Q: The target is a minor capsid protein from Brevibacillus, possibly just one domain of it: MEINKIIKKYLVSKGYNEKEIFLNARPARECISVYSTPGGEPENGLCYPGFQINVKRKDGAYEEIQQITKLLHKIVNATVSGVKIRGFRILDSTPYKLTEEDGCFVYIRNFRLIVKESDI

The starting binder is a nanobody: QVQLQESGGGLVQAGGSLRLSCAASGSISNFLVLGWYRQAPGKEREFVAAILREAGPRYADSVKGRFTISRDNAKNTVYLQMNSLKPEDTAVYYCAVEFEDEGDHAYWGQGTQVTVSS

How does it sit?

A: Structures and outcomes here are all computed, not measured, and numbering is sequential along each chain, without an antibody scheme. The binder's Leu32, in CDR1, lies against the target's helical stretch from Gln67 to Lys74. In CDR2, Leu52 touches target Tyr16, Glu54 meets Glu63 and Gln67, and Arg58 pairs with Glu20 and Glu64. CDR3 offers Glu98, Glu100 and Asp104 to the target's Lys14, Lys70 and Lys74.

Q: What's the verdict on V33I/E54L?

A: Favourable: predicted binding improves, making this the working design. In CDR1, Ile33 rests against target Lys14 and Leu71, which valine only grazed. Leu54 keeps the backbone hydrogen bond to Gln67 and leaves Glu63 to lie along Gln66, Gln67 and Lys70. Added nonpolar contact may help, as may removing an acid beside Glu63, but the mutations' shares cannot be separated.

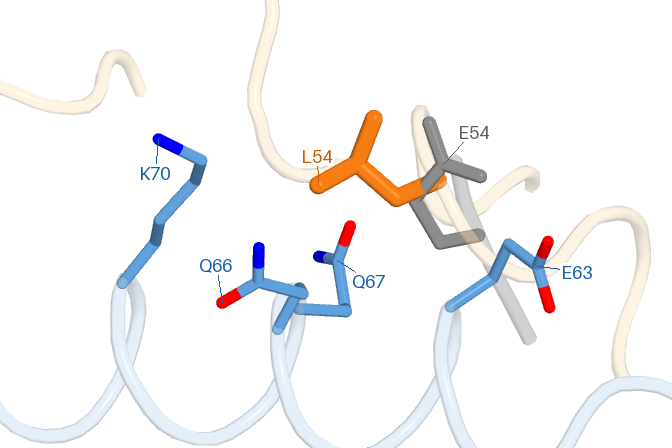
E54L, with the old side chain in gray, the new one in orange, and target Glu63, Gln66, Gln67 and Lys70 in blue. Each close-up shows one of several predicted models, with close polar atoms joined by dashes; the description keeps to bonds found in a majority of the models.

Q: Could L54T cost the binder some of its grip on the target?

A: Yes, the predicted grip loosens sharply, and no reliable binding arrangement emerges. Threonine is shorter, more polar and branched next to the backbone, so it probably cannot cover the helix as leucine does.

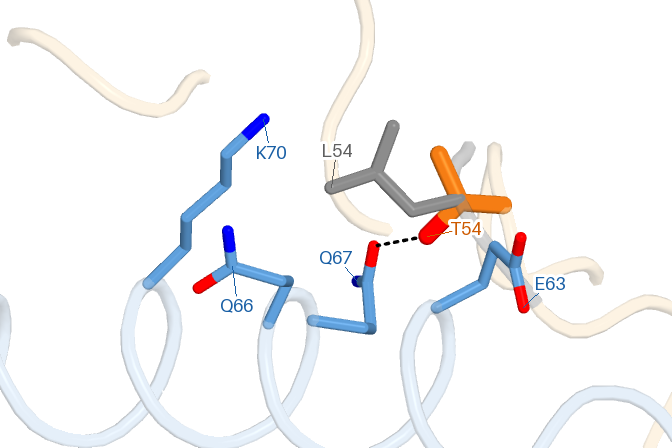
L54T beside target Glu63, Gln66, Gln67 and Lys70.

Q: What is your best estimate: does E100R strengthen, weaken or preserve binding?

A: Weakens it greatly, by this estimate, leaving no trustworthy pose. The binder's Glu100 forms a salt bridge with target Lys70, and arginine would presumably bring repulsion to this lysine-rich patch.

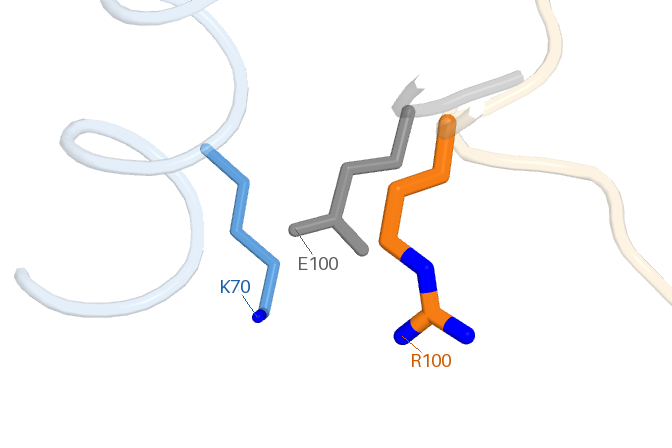
E100R beside target Lys70.

Q: Is the L52F variant expected to keep, gain or lose binding?

A: Likely to gain, and Phe52 joins the working design. It touches the same target residues as leucine, Tyr16 and Gln67, so no new partner explains the gain. The aromatic ring may simply fill that space better.

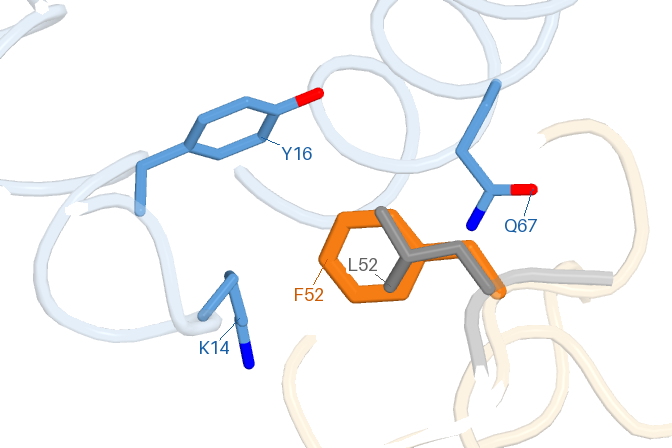
L52F with target Lys14, Tyr16 and Gln67.

Q: Predict the effect of E98N on complex formation.

A: Complex formation is predicted to be favoured, so Asn98 is carried forward. This CDR3 position gives up salt bridges to target Lys14 and Lys74 for a hydrogen bond to Lys14's backbone. The binder's Ile33 switches from Lys14 and Leu71 to Tyr16, while framework Tyr37 replaces Phe47 against target Gly15 and bonds to its backbone. A smaller, neutral side chain perhaps lets this loop of the target settle more comfortably.

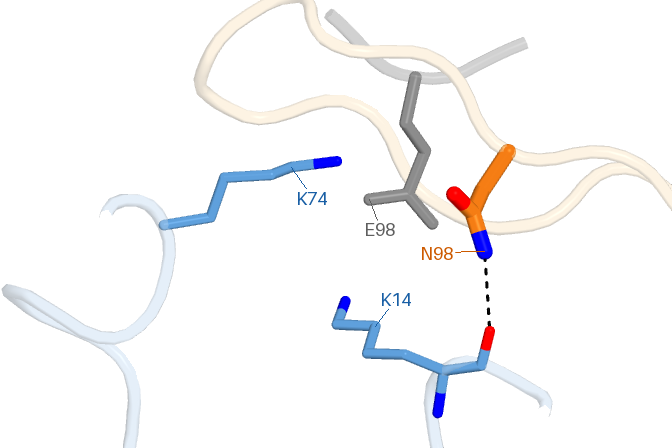
E98N with target Lys14 and Lys74.

Q: Does binding survive R53P intact?

A: No, it weakens greatly in the prediction. The binder's Arg53 hydrogen-bonds through its backbone to target Gln67, whereas proline merely leans on that residue. Proline lacks an amide hydrogen and restricts the loop, either of which could explain the loss. Extra contacts at Ile33 do not compensate.

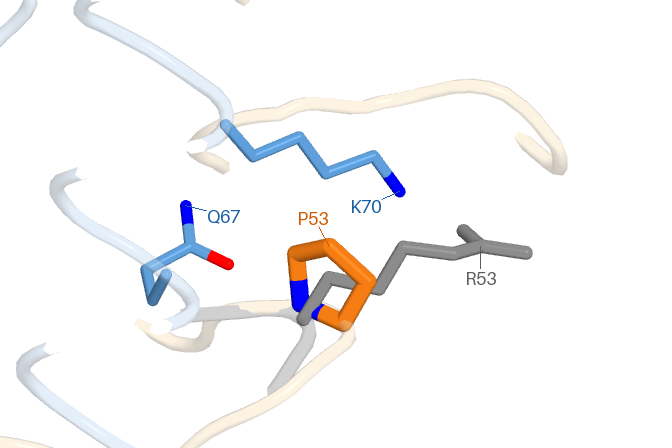
R53P with target Gln67 and Lys70.

Q: What's the verdict on L32P/D101E?

A: Strongly unfavourable, with much weaker predicted binding and no dependable pose. Leu32 has a backbone hydrogen bond to target Gln67 and covers Lys70 and Leu71, while Asp101 in CDR3 has no lasting contact. Proline is the likelier culprit, but neither mutation is tested alone.

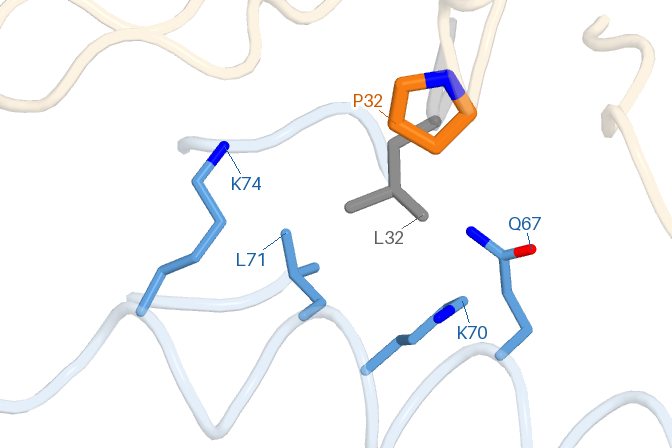
L32P, laid onto the earlier design's pose, with target Gln67, Lys70, Leu71 and Lys74.

Q: Could L54N cost the binder some grip?

A: Yes, the modelled grip is far looser. Asparagine retains the backbone bond to target Gln67 but loses leucine's packing against Gln66, Gln67 and Lys70. Although these residues are polar, their side chains have hydrocarbon stems, which seem to suit a nonpolar neighbour.

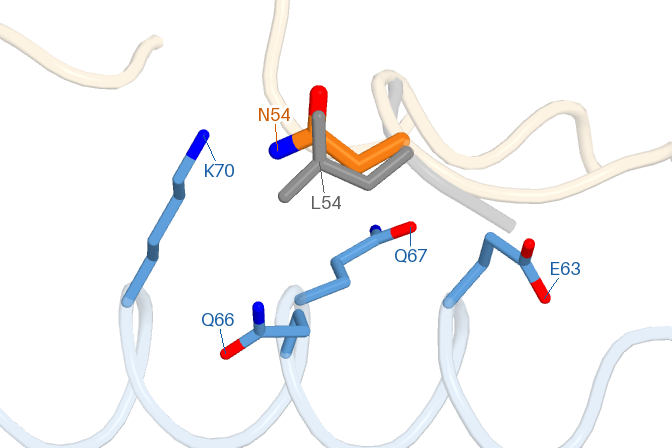
L54N beside target Glu63, Gln66, Gln67 and Lys70.

Q: By your estimate, does L54I strengthen, weaken or preserve binding?

A: Weakens it, by this estimate. Isoleucine keeps all of leucine's target partners and adds Glu63, so the contacts do not explain the drop. Branching beside the backbone, shared with threonine, may fit this loop poorly.

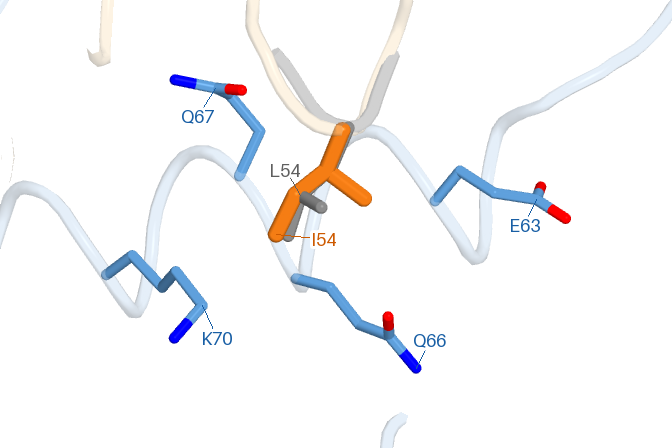
L54I beside target Glu63, Gln66, Gln67 and Lys70.

Q: Should the A106T variant keep, gain or lose binding?

A: It is likely to gain, and becomes the working design. Ala106 in CDR3 has no stable contact, and threonine only brushes target Ser13 and Lys14. However, the binder's Glu100 gains a backbone hydrogen bond to Lys74, and Asp104 now rests against that lysine. The benefit may come indirectly, through the shape of CDR3.

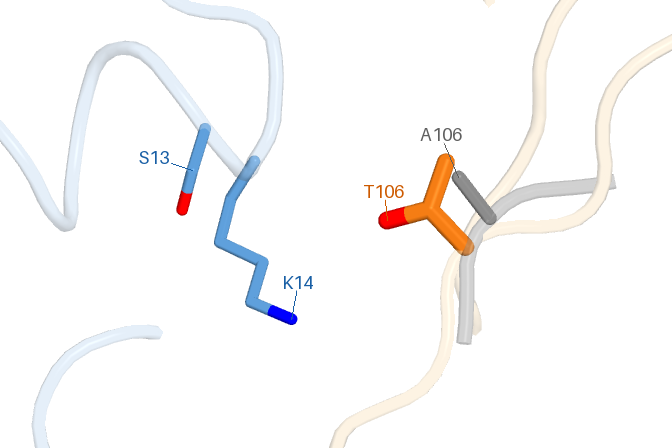
A106T with target Ser13 and Lys14.

Q: What does R53G do to complex formation?

A: Complex formation is predicted to be disfavoured. Glycine hardly reaches target Gln67, and the backbone bonds to it from binder positions 53 and 54 both disappear. Phe52 also loses contact with Gln67, and Leu54 with Gln66. Together with the proline result, this suggests that position 53 helps hold CDR2 in shape.

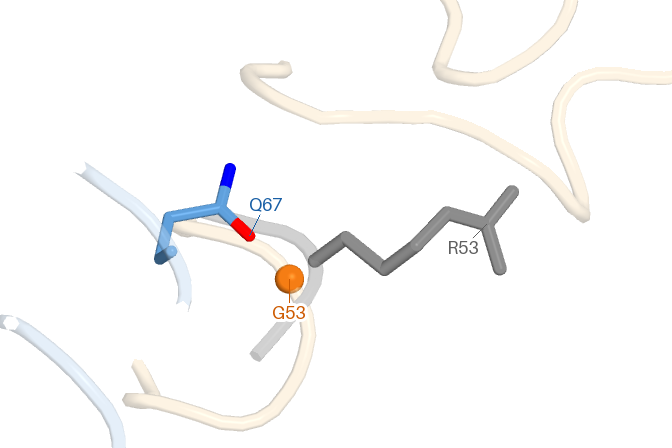
R53G beside target Gln67.

Q: Does binding survive E100W intact?

A: Yes, it is predicted to stay about the same, and the working design keeps Glu100. Tryptophan loses the packing and salt bridge with target Lys70 but retains the backbone bond to Lys74. The salt bridge thus looks dispensable, and arginine's earlier loss probably owes more to its positive charge.

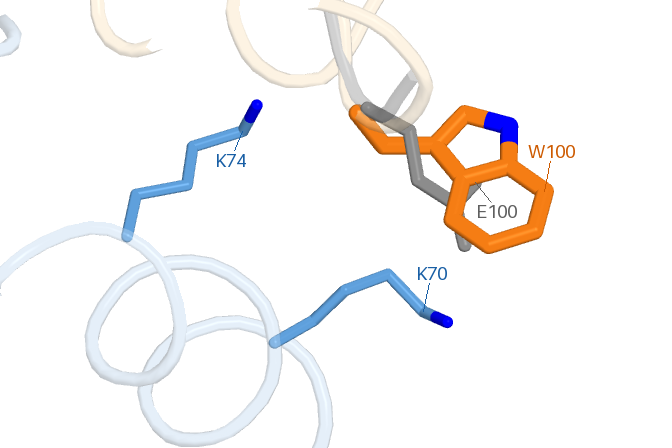
E100W with target Lys70 and Lys74.

Q: What's the verdict on L54A?

A: Unfavourable, with far weaker predicted binding. Alanine touches target Glu63 and Gln67 and keeps the backbone bond, but no longer reaches Gln66 or Lys70. The binder's Leu32 also loses Lys70, and Glu100 its backbone bond to Lys74. Being nonpolar is apparently not enough without leucine's reach.

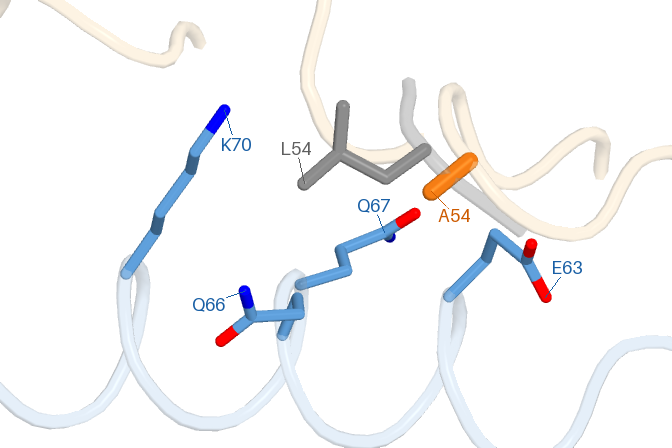
L54A beside target Glu63, Gln66, Gln67 and Lys70.

Q: Could F52L/R58G loosen the binder's grip?

A: Yes, greatly, according to the prediction. Leu52 still touches target Tyr16 and Gln67 and adds Glu64, but this reverses an earlier gain. Gly58 loses arginine's salt bridge to Glu64, along with its unfavourable closeness to target Arg57. The binder's Asn98 and Glu102 lose their hydrogen bonds to Lys14 and Lys74, respectively. Both mutations could contribute, so Arg58's own value remains uncertain.

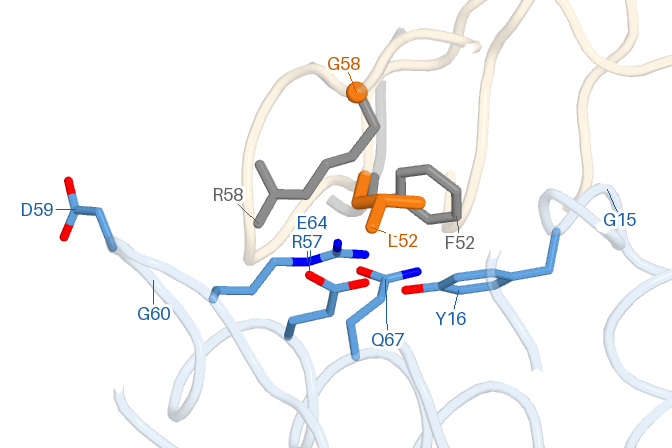
F52L/R58G with target Gly15, Tyr16, Arg57, Asp59, Gly60, Glu64 and Gln67.

Q: Would you estimate that F52W strengthens, weakens or preserves binding?

A: Weakens it severely, by this estimate, and no convincing pose is found. Phenylalanine fits against target Tyr16 and Gln67, where tryptophan's double ring is probably too large. With leucine also doing less well, the space seems to have a preferred size.

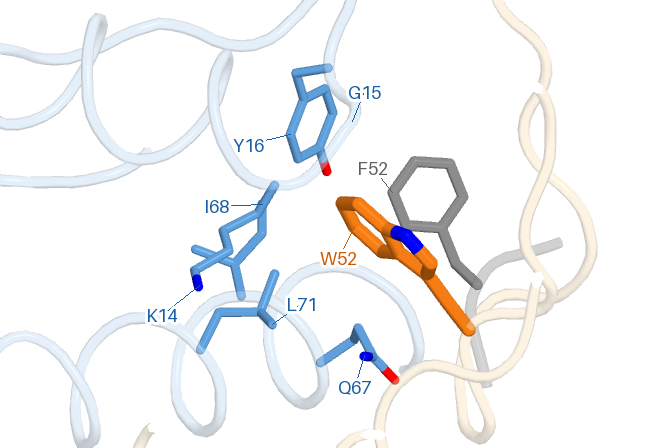
F52W with target Lys14, Gly15, Tyr16, Gln67, Ile68 and Leu71.

Q: Is the I33Y variant expected to keep, gain or lose binding?

A: Likely to lose a great deal, with no reliable placement on the target. The binder's Ile33 sits against target Tyr16, and a longer aromatic side chain with a hydroxyl may crowd that spot.

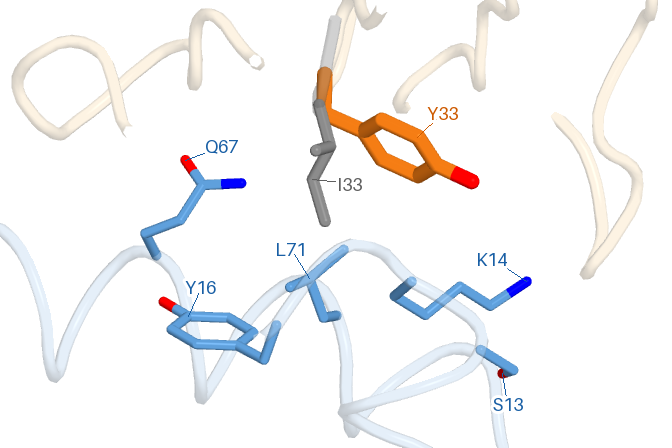
I33Y with target Ser13, Lys14, Tyr16, Gln67 and Leu71.

Q: Predict the effect of L32S/G103A on complex formation.

A: It is predicted to be disfavoured. Ser32 keeps the backbone bond to target Gln67 and adds another hydrogen bond there, but gives up leucine's contact with Lys70 and Leu71. In CDR3, Ala103 loses glycine's backbone bond to Lys74, and Glu100 stops packing against Lys70. Either lost nonpolar contact or an altered CDR3 turn could be responsible.

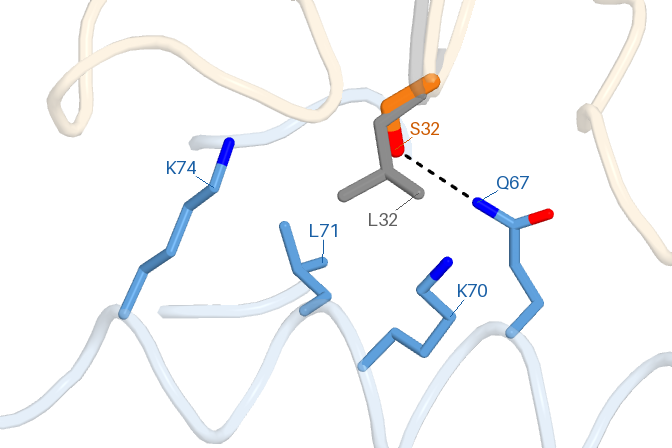
L32S with target Gln67, Lys70, Leu71 and Lys74.

Q: Which design comes out best overall?

A: The one carrying V33I/L52F/E54L/E98N/A106T, predicted to bind far better than the start, with a confidently modelled interface: QVQLQESGGGLVQAGGSLRLSCAASGSISNFLILGWYRQAPGKEREFVAAIFRLAGPRYADSVKGRFTISRDNAKNTVYLQMNSLKPEDTAVYYCAVNFEDEGDHTYWGQGTQVTVSS

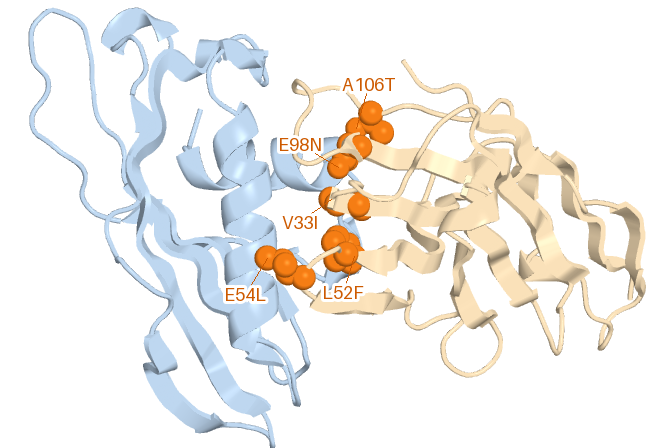
The whole final complex, with the target in pale blue, the binder in pale orange, and side chains that differ from the start as orange spheres.

Q: What does this target want from a binder?

A: The predictions favour closely fitted nonpolar side chains against the target's Gln66 to Leu71 helical stretch and Tyr16. On the binder, that means leucine at 54, which outdoes every alternative, and phenylalanine at 52. Leu32 and Ile33 fit the same picture, though their evidence is less clear-cut.

They also favour backbone hydrogen bonds, to target Gln67 from binder positions 32, 53 and 54, and to Lys74 from CDR3. Neutral Asn98 is preferred to glutamate near the target's Lys14 backbone, and Thr106 helps at the edge. Binder Arg58 and Asp104 retain salt bridges to Glu64 and Lys14, though neither is tested alone.

The predictions argue against small, polar or beta-branched residues at 54, tryptophan at 52, tyrosine at 33, proline or glycine at 53, and probably proline at 32. Position 100 tolerates losing its acid, but a positive charge there, facing target Lys70, is best avoided.